The target was methylated-DNA--protein-cysteine methyltransferase from Alcaligenes.

Target sequence: MFAYVGLRTACFDTPLGAMRLLVDAQGALLRLDFEEETVHGLTPEQLAGLIPEPALAEPVQTQLDAYFAGKLQQFDLPFSLQGTEFQQQVWQALLTIPYGQTWTYGQMAEHLGRPKAVRAVGQACGLNPISIIVPCHRVQGANGMLTGFSSGLHRKASLLDFERRVHLTGTGDIQASMPAQLDLF

Starting minibinder sequence: EEEEEEDEDEIEELMDIFWEIQQEFDRLEASGELGNDPRSQKLLKLYREIQDVYFEYLDIAYSEDGKDEEELEELREELKELKEEFRELKRQ

The two are predicted to dock like this:
Amino acid sequence: MFAYVGLRTACFDTPLGAMRLLVDAQGALLRLDFEEETVHGLTPEQLAGLIPEPALAEPVQTQLDAYFAGKLQQFDLPFSLQGTEFQQQVWQALLTIPYGQTWTYGQMAEHLGRPKAVRAVGQACGLNPISIIVPCHRVQGANGMLTGFSSGLHRKASLLDFERRVHLTGTGDIQASMPAQLDLF
Amino acid sequence: EEEEEEDEDEIEELMDIFWEIQQEFDRLEASGELGNDPRSQKLLKLYREIQDVYFEYLDIAYSEDGKDEEELEELREELKELKEEFRELKRQ
């Protein structure tokens, strides 16, 4: 567990909403998530302790812009995953799921050699600290169930639909993959 | 084989506990009941502590390097205590 005091931060916009990043002293991403999900990540006191450095956004935003344009399928950004051994095993396994493909939580549990840990795998996926780059959107339950990210289910559906279209056709439009949020409820 | 089944029953119990707390926390967040007040900050801190204890339990329970049954029992008891503290604070 790292302390958030003195870490550098930046915010930037995406088609799916505004995002916030945190980096360590070496500039590696520690966290990347949507701003309205701040309650899951940081308290207001922790946020107040961060040091804004807007220039940090440019390299991340550049690759995300290319990703949403359908022109980038593999990110080249330094990041560091901080968590328990089980969490890290789950998050590292996410990185092996190819662009445009989907695993179930059961398939991931089998991949990890723990076929009965399906719910625990889903719970760890929901705590993914680095959205999109660590592709938790590529794992879903057999019936589409996802815990811990009820406000993010529409984003995951949009990301999956977008990636599949790019994978199958070579082009995609993230706006066409975005159902209205109310339609998901 | 028989030891693995008993261990999995205990793990499943803790999965249920964490899942229930996660759903309760998500409902508070979705309803806008979590703000910047001291009660809400304490609820968030408890939720994170519950997460930490739960995943520490899983690390030990799924370890191939032999289990520390005393530590597993301590973590189980701690999680149950934190669950009750979370629910009591939520009722306030």

All structures and binding effects below are computed estimates and remain to be confirmed by experiment.

The first candidate carried p.Leu44Tyr, in the binder's second helix, and its predicted affinity was higher than that of the starting design. Both side chains rested against target Thr43, while binder Arg48 lost its contact with target Leu42. The larger ring may have covered this surface better, although no new contact explained the gain. This candidate became the current lead.

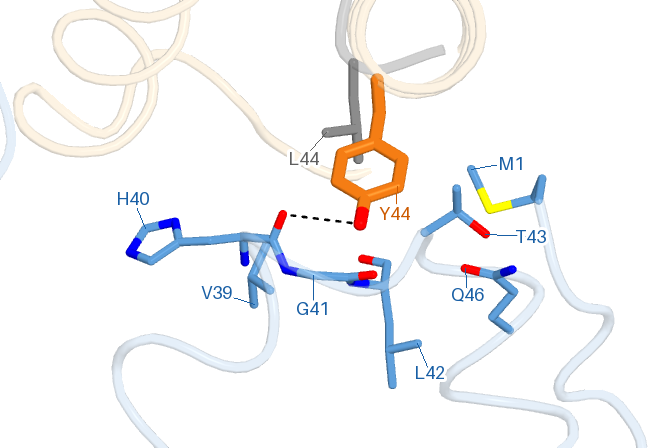
The p.Leu44Tyr site beside target Leu42 and Thr43, with the old side chain in gray, the new one in orange and target residues in blue. Dashes in these pictures mark polar contacts in a single prediction; the text counts only contacts that most of the models share.

In the first helix, p.Asp26Pro was predicted to be damaging and was not kept. Asp26 had lain against target Phe149, but the variant could not be placed reliably on the target. Proline lacks the backbone amide hydrogen that a helix needs, so local distortion was a plausible cause.

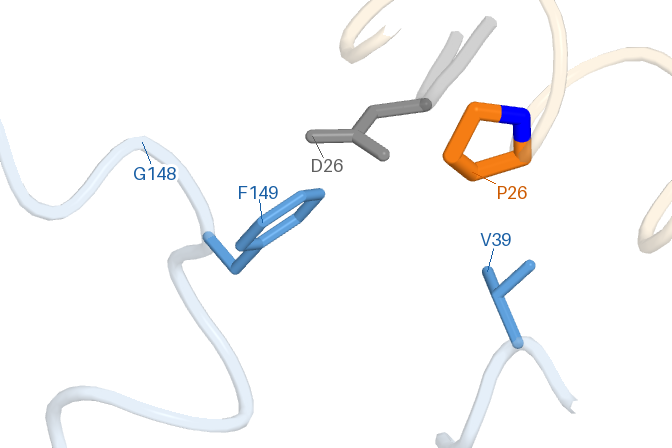
The p.Asp26Pro substitution with target Val39, Gly148 and Phe149.

The candidate with p.Tyr62Ile, late in the second helix, scored far below the current lead. Tyr62 had contacted target Phe86, Arg114 and Ala117, and its backbone had hydrogen-bonded to Arg114. With isoleucine there was no dependable binding mode, perhaps because a short, branched side chain could not span the surface covered by the ring.

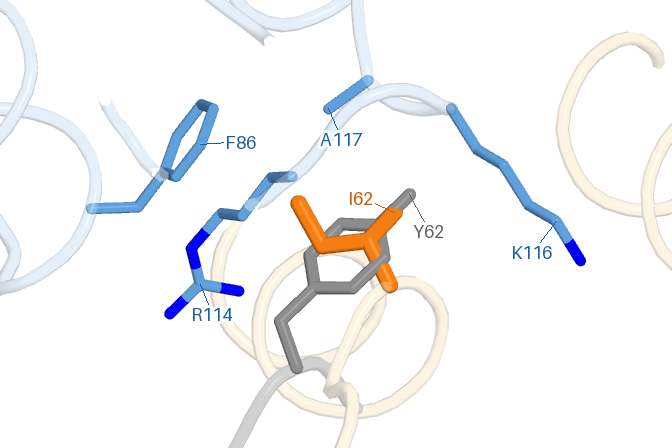
Binder position 62 in p.Tyr62Ile, near target Phe86, Arg114 and Ala117.

Predicted affinity was much lower with p.Tyr54Glu. Tyr54, in the second helix, had both leaned on target Gln123 and hydrogen-bonded to it, whereas the glutamate variant had no well-defined placement. Glutamate can accept hydrogen bonds, but exchanging a ring for a flexible, negatively charged side chain apparently did not suit this spot.

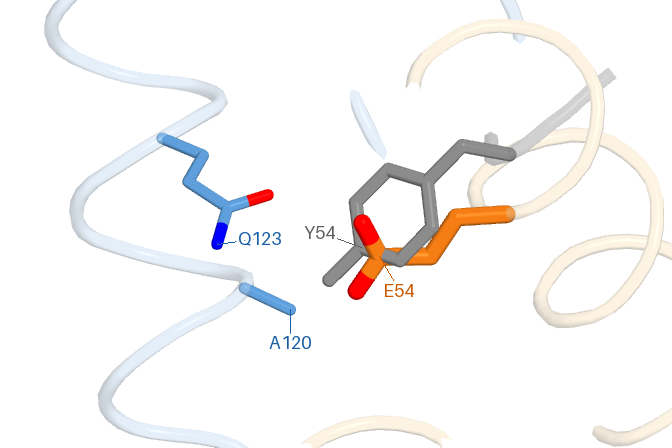
Target Ala120 and Gln123 around the p.Tyr54Glu substitution.

Next, p.Arg48His/p.Gln51Pro/p.Asp52Met was predicted to destabilize the complex severely. In the current lead's second helix, Arg48 and Asp52 had hydrogen-bonded to the backbones of target Gly41 and Met1, respectively, and Gln51 had touched target Leu127. The variant's position on the target was uncertain. Lost hydrogen bonds or helix strain could have contributed, but the three substitutions could not be separated.

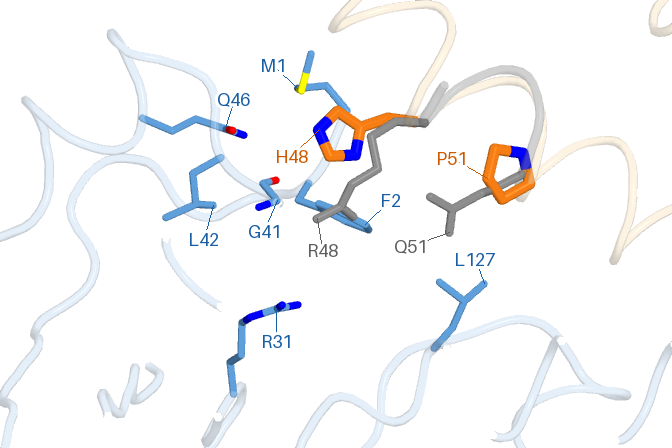
The p.Arg48His and p.Gln51Pro sites with target Met1, Gly41 and Leu127.

Back in the first helix, p.Trp19Asp was predicted to be advantageous. Tryptophan had only grazed target Gln123, while aspartate hydrogen-bonded to it and formed a salt bridge with target Arg119. A small acidic residue seemed a better match for this polar, positively charged patch than a bulky, underused ring. The substitution joined p.Leu44Tyr in the current lead.

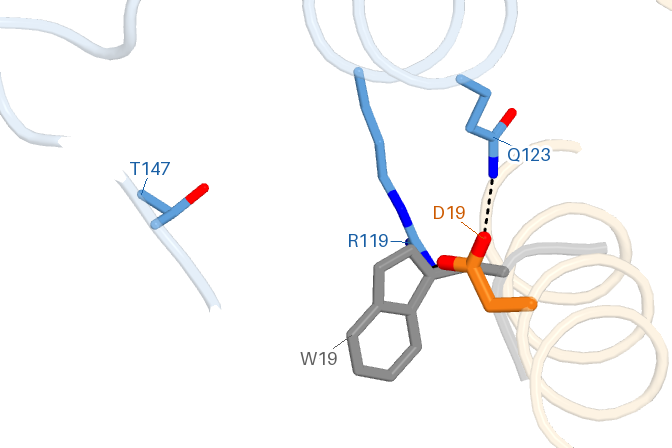
The p.Trp19Asp substitution facing target Arg119 and Gln123.

The pair p.Tyr54His/p.Glu56Lys scored above the current lead and replaced it. His54 kept the hydrogen bond to target Gln123 without the tyrosine's packing, and binder position 56 remained at the fringe of target Thr84. Binder Met15 gained contact with Gln123, and binder Asp59 took over from Leu58 in touching target Phe86. Unlike glutamate, histidine preserved an uncharged ring able to donate a hydrogen bond, which may explain why it was accepted, but neither substitution was tested alone.

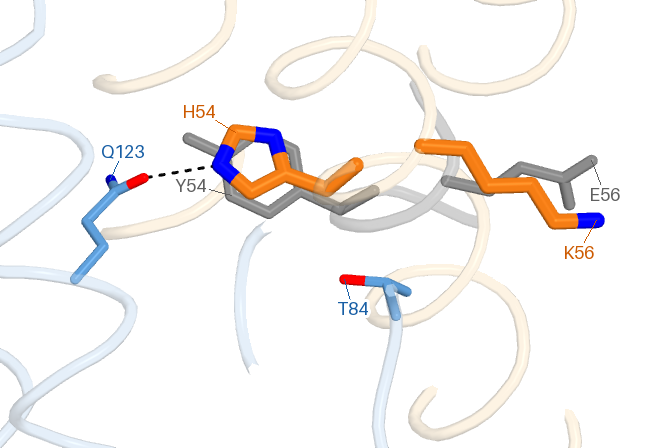
The p.Tyr54His and p.Glu56Lys substitutions with target Gln123 and Thr84.

With p.Gln51Ser/p.Asp52Glu/p.Lys56Leu, all in the second helix, predicted affinity was far lower. Glu52 hydrogen-bonded to the backbone of target Met1 and Leu56 settled against target Thr84, while position 51 stayed marginal to target Leu127. However, the binder shifted, losing the hydrogen bonds from its Met15 and Asp19 to target Gln123 and the contact of its Tyr44 with target Thr43. The new contacts apparently did not compensate for those disturbed.

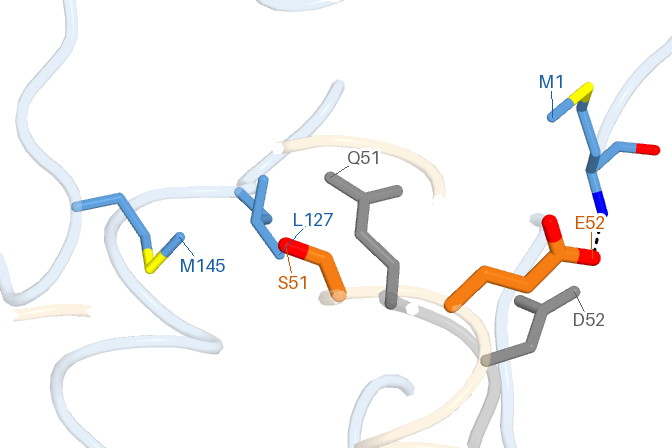
The p.Asp52Glu and p.Gln51Ser sites near target Met1 and Leu127.

The substitution p.Leu58Tyr was predicted to be highly damaging. Leu58, in the second helix, had sat against target Ala120, and no convincing arrangement of the complex emerged with tyrosine. The space beside that small target residue may have been too tight for a rigid ring with a polar tip.

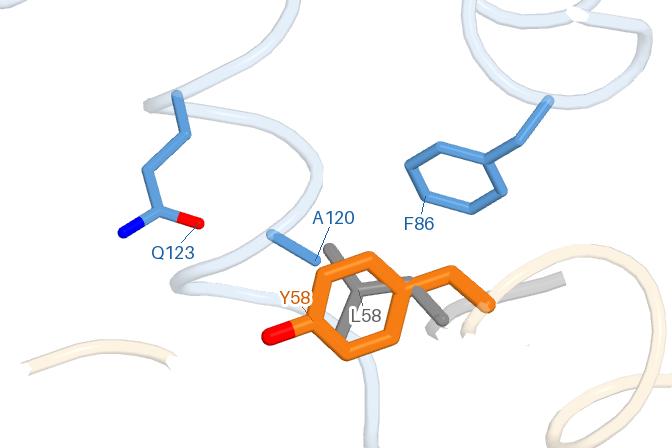
The p.Leu58Tyr substitution among target Phe86, Ala120 and Gln123.

Combining both interface helices, p.Glu4Met/p.Phe55Tyr scored well below the current lead. Glu4 had formed a salt bridge with target Lys116, and Phe55 had nestled among target Thr84, Phe86, Gln87, Gln123, Ala124 and Leu127. The variant could not be positioned with confidence. Forcing a hydroxyl into that enclosed site might have been costly, although the loss of the Glu4 charge could also have mattered.

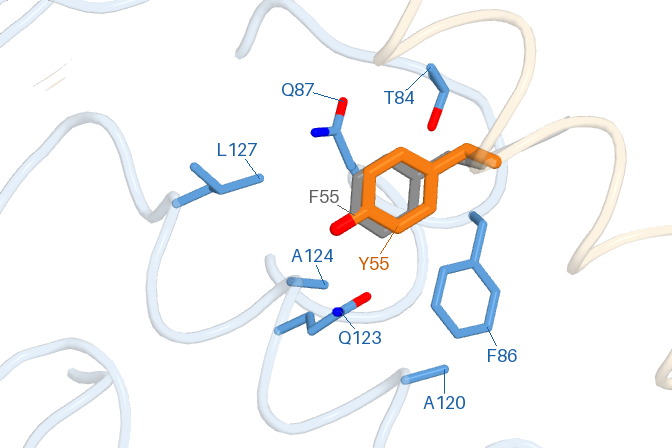
The p.Phe55Tyr site with target Phe86, Gln87, Gln123, Ala124 and Leu127.

In the first helix, p.Met15Leu was predicted to be tolerated, with essentially no change. Like methionine, leucine lay against target Arg119 and Ala120 and kept a hydrogen bond from its backbone to target Gln123, though it no longer packed against that glutamine. Either hydrophobic side chain seemed adequate, and the current lead retained methionine.

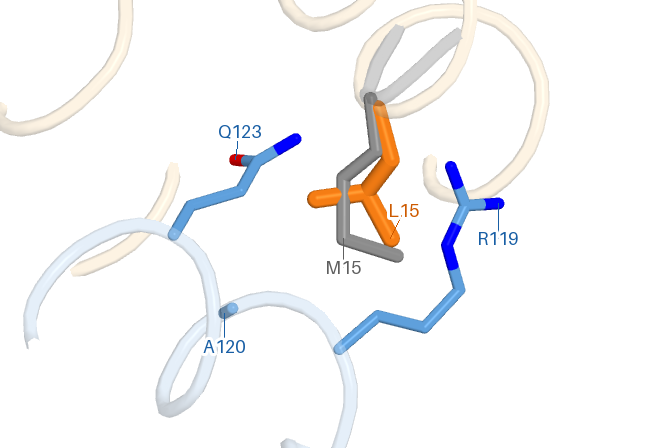
The p.Met15Leu substitution beside target Arg119, Ala120 and Gln123.

Returning to position 62, p.Tyr62Gln was predicted to destabilize the complex greatly. The tyrosine had by then been lying across target Lys116, Ala117 and Ala120, and the glutamine variant lacked a reliable binding mode. As neither a hydrophobic nor a polar replacement had served, the broad aromatic face was probably what mattered.

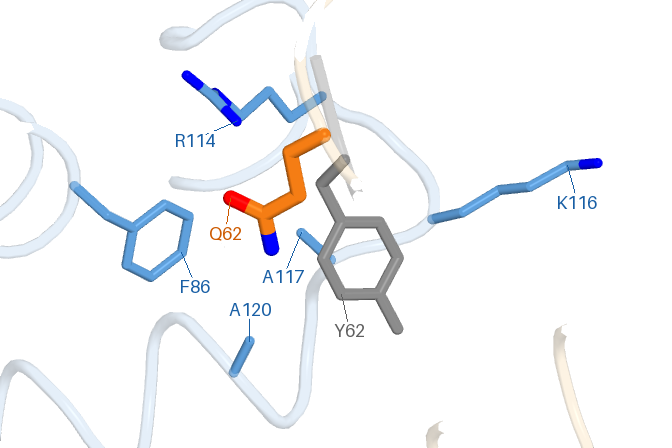
The p.Tyr62Gln variant laid onto the earlier design's pose, with target Lys116, Ala117 and Ala120.

Predicted affinity was higher for p.Met15Leu/p.Ala61Tyr/p.Glu84Lys, which became the current lead. Leu15 behaved as before, and binder positions 61 and 84, in the second and third helices, had no consistent contact with the target. Binder Leu58 regained target Phe86, while binder Asp59 traded its interactions with target Arg114 for a hydrogen bond to the backbone of target Glu85. Since p.Met15Leu alone had been neutral, the other two substitutions may have acted indirectly, but the contacts did not show how.

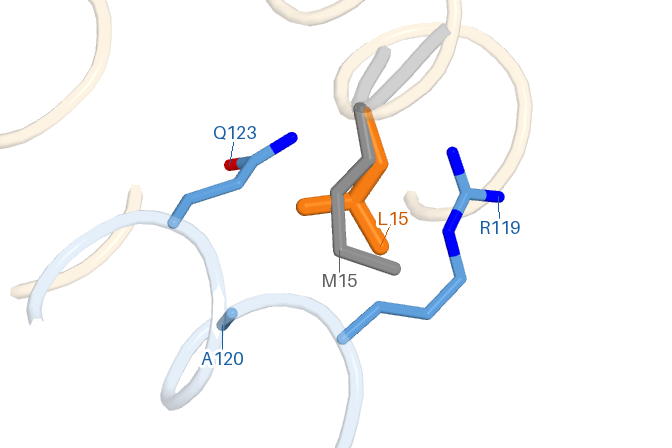
The p.Met15Leu site with target Arg119, Ala120 and Gln123.

The candidate bearing p.Leu58Glu scored far below the current lead. Leucine had touched target Phe86 and Ala120, whereas glutamate kept only Phe86, and nearby binder Phe55 lost contact with target Gln87 and Gln123. A carboxylate was probably unwelcome on this nonpolar patch. Together with the tyrosine result, this suggested a need for a medium-sized hydrophobic side chain.

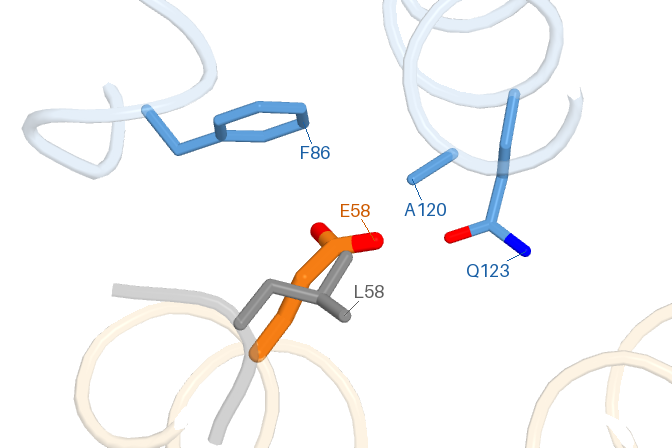
The p.Leu58Glu substitution between target Phe86 and Ala120.

For p.Arg48Gly/p.Gln51Pro/p.Arg91Ala, predicted affinity was about unchanged, and the current lead stayed. Gly48 gave up the hydrogen bond to the backbone of target Gly41, Pro51 still touched target Leu127, and binder position 91 was away from the interface. Binder Phe25, Tyr44 and Tyr47 gained contact with target Thr38, possibly offsetting the loss. Proline at 51 could thus be accommodated, so it was not clearly to blame in the earlier triple substitution.

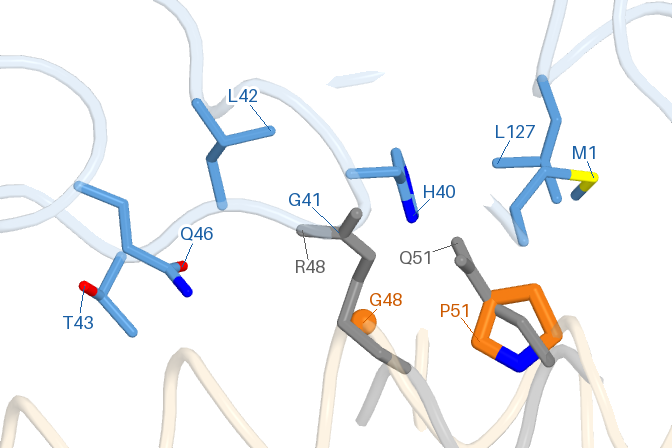
The p.Arg48Gly and p.Gln51Pro substitutions with target Gly41 and Leu127.

Late in the second helix, p.Ser63Met was predicted to stabilize the complex and was carried forward. Serine had made no lasting contact, but methionine reached target Glu85, Phe86, Gln89 and Arg114. Its long, flexible side chain probably extended the nonpolar cover around Phe86. Elsewhere, binder Gln22 and Glu29 gained hydrogen bonds to target His40 and the backbone of target Thr38, respectively.

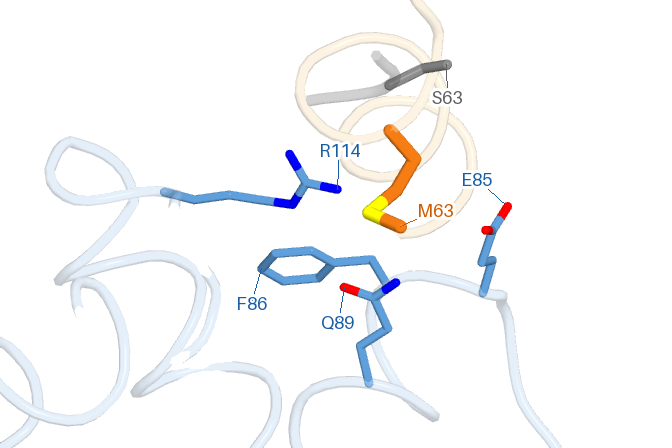
The p.Ser63Met substitution with target Glu85, Phe86, Gln89 and Arg114.

The combination p.Asp9Ala/p.Glu29Lys/p.Lys45Glu scored level with the current lead and was not adopted. Glu29, in the first helix, had hydrogen-bonded to target Thr38 and Val39, whereas Lys29 formed a salt bridge with target Glu37 and still touched Val39. The binder's new Glu45 came near the target's own Glu45, a like-charge pairing, and binder position 9 stayed clear of the target. Gains and losses may have cancelled.

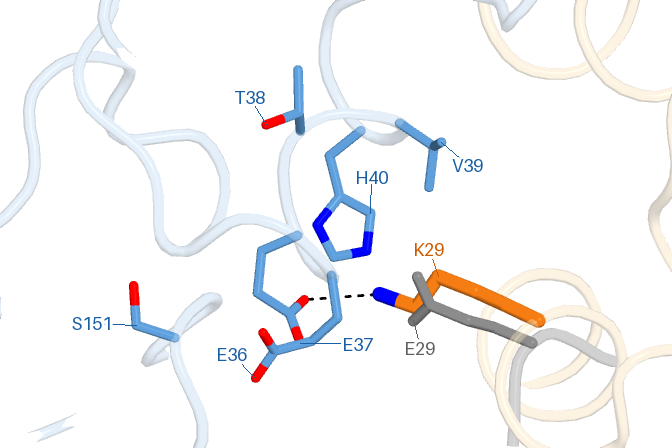
The p.Glu29Lys site beside target Glu37, Thr38 and Val39.

The pair p.Asp16Met/p.Asp59Gln was predicted to be severely damaging. Asp16, in the first helix, had formed a salt bridge with target Arg119. Asp59, in the second, had hydrogen-bonded to the backbones of target Glu85 and Phe86, despite the like charge of Glu85. The variant had no trustworthy placement, suggesting that at least one of these aspartates was important.

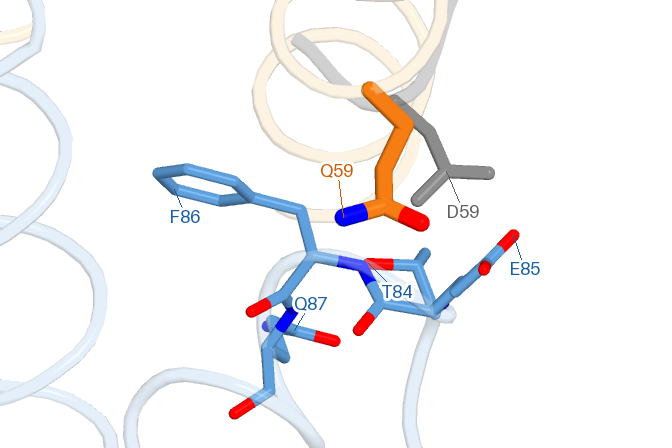
The p.Asp59Gln variant laid onto the earlier design's pose, with target Thr84, Glu85 and Phe86.

The best design overall was the candidate that introduced methionine at position 63. It carried p.Met15Leu/p.Trp19Asp/p.Leu44Tyr/p.Tyr54His/p.Glu56Lys/p.Ala61Tyr/p.Ser63Met/p.Glu84Lys, had a confidently modelled interface, and was predicted to bind far better than the starting design.

Final sequence: EEEEEEDEDEIEELLDIFDEIQQEFDRLEASGELGNDPRSQKLYKLYREIQDVHFKYLDIYYMEDGKDEEELEELREELKELKKEFRELKRQ

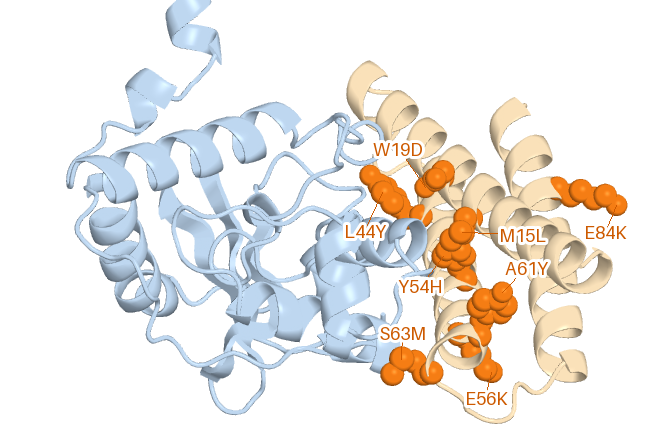
The whole final complex, with the target in pale blue, the binder in pale orange and side chains that differ from the start as orange spheres.

Overall, the predictions favored hydrophobic cover from the binder's second helix over target Phe86, Ala120, Ala124 and Leu127. This came from phenylalanine at binder position 55, a medium-sized aliphatic residue at 58, an aromatic ring at 62 and a long nonpolar side chain at 63. Binder Asp59 bordered this patch by hydrogen-bonding to the target backbone.

Around target Arg119 and Gln123, the predictions favored acidic residues at binder positions 12, 16 and 19, with Asp19 the only one tested alone, plus leucine or methionine at 15 and a hydrogen-bonding ring at 54. The target stretch from Glu37 to Pro44 was met by binder Phe25, Tyr44 and Tyr47 and appeared more forgiving of changes at binder positions 29 and 48.

The predictions argued against proline at binder position 26, glutamate at 54 or 58, tyrosine at 58 and removal of the ring at 62. Changes to binder Glu4, Asp16, Asp52, Phe55 and Asp59 also warranted caution, although each fared badly only in combination with other substitutions.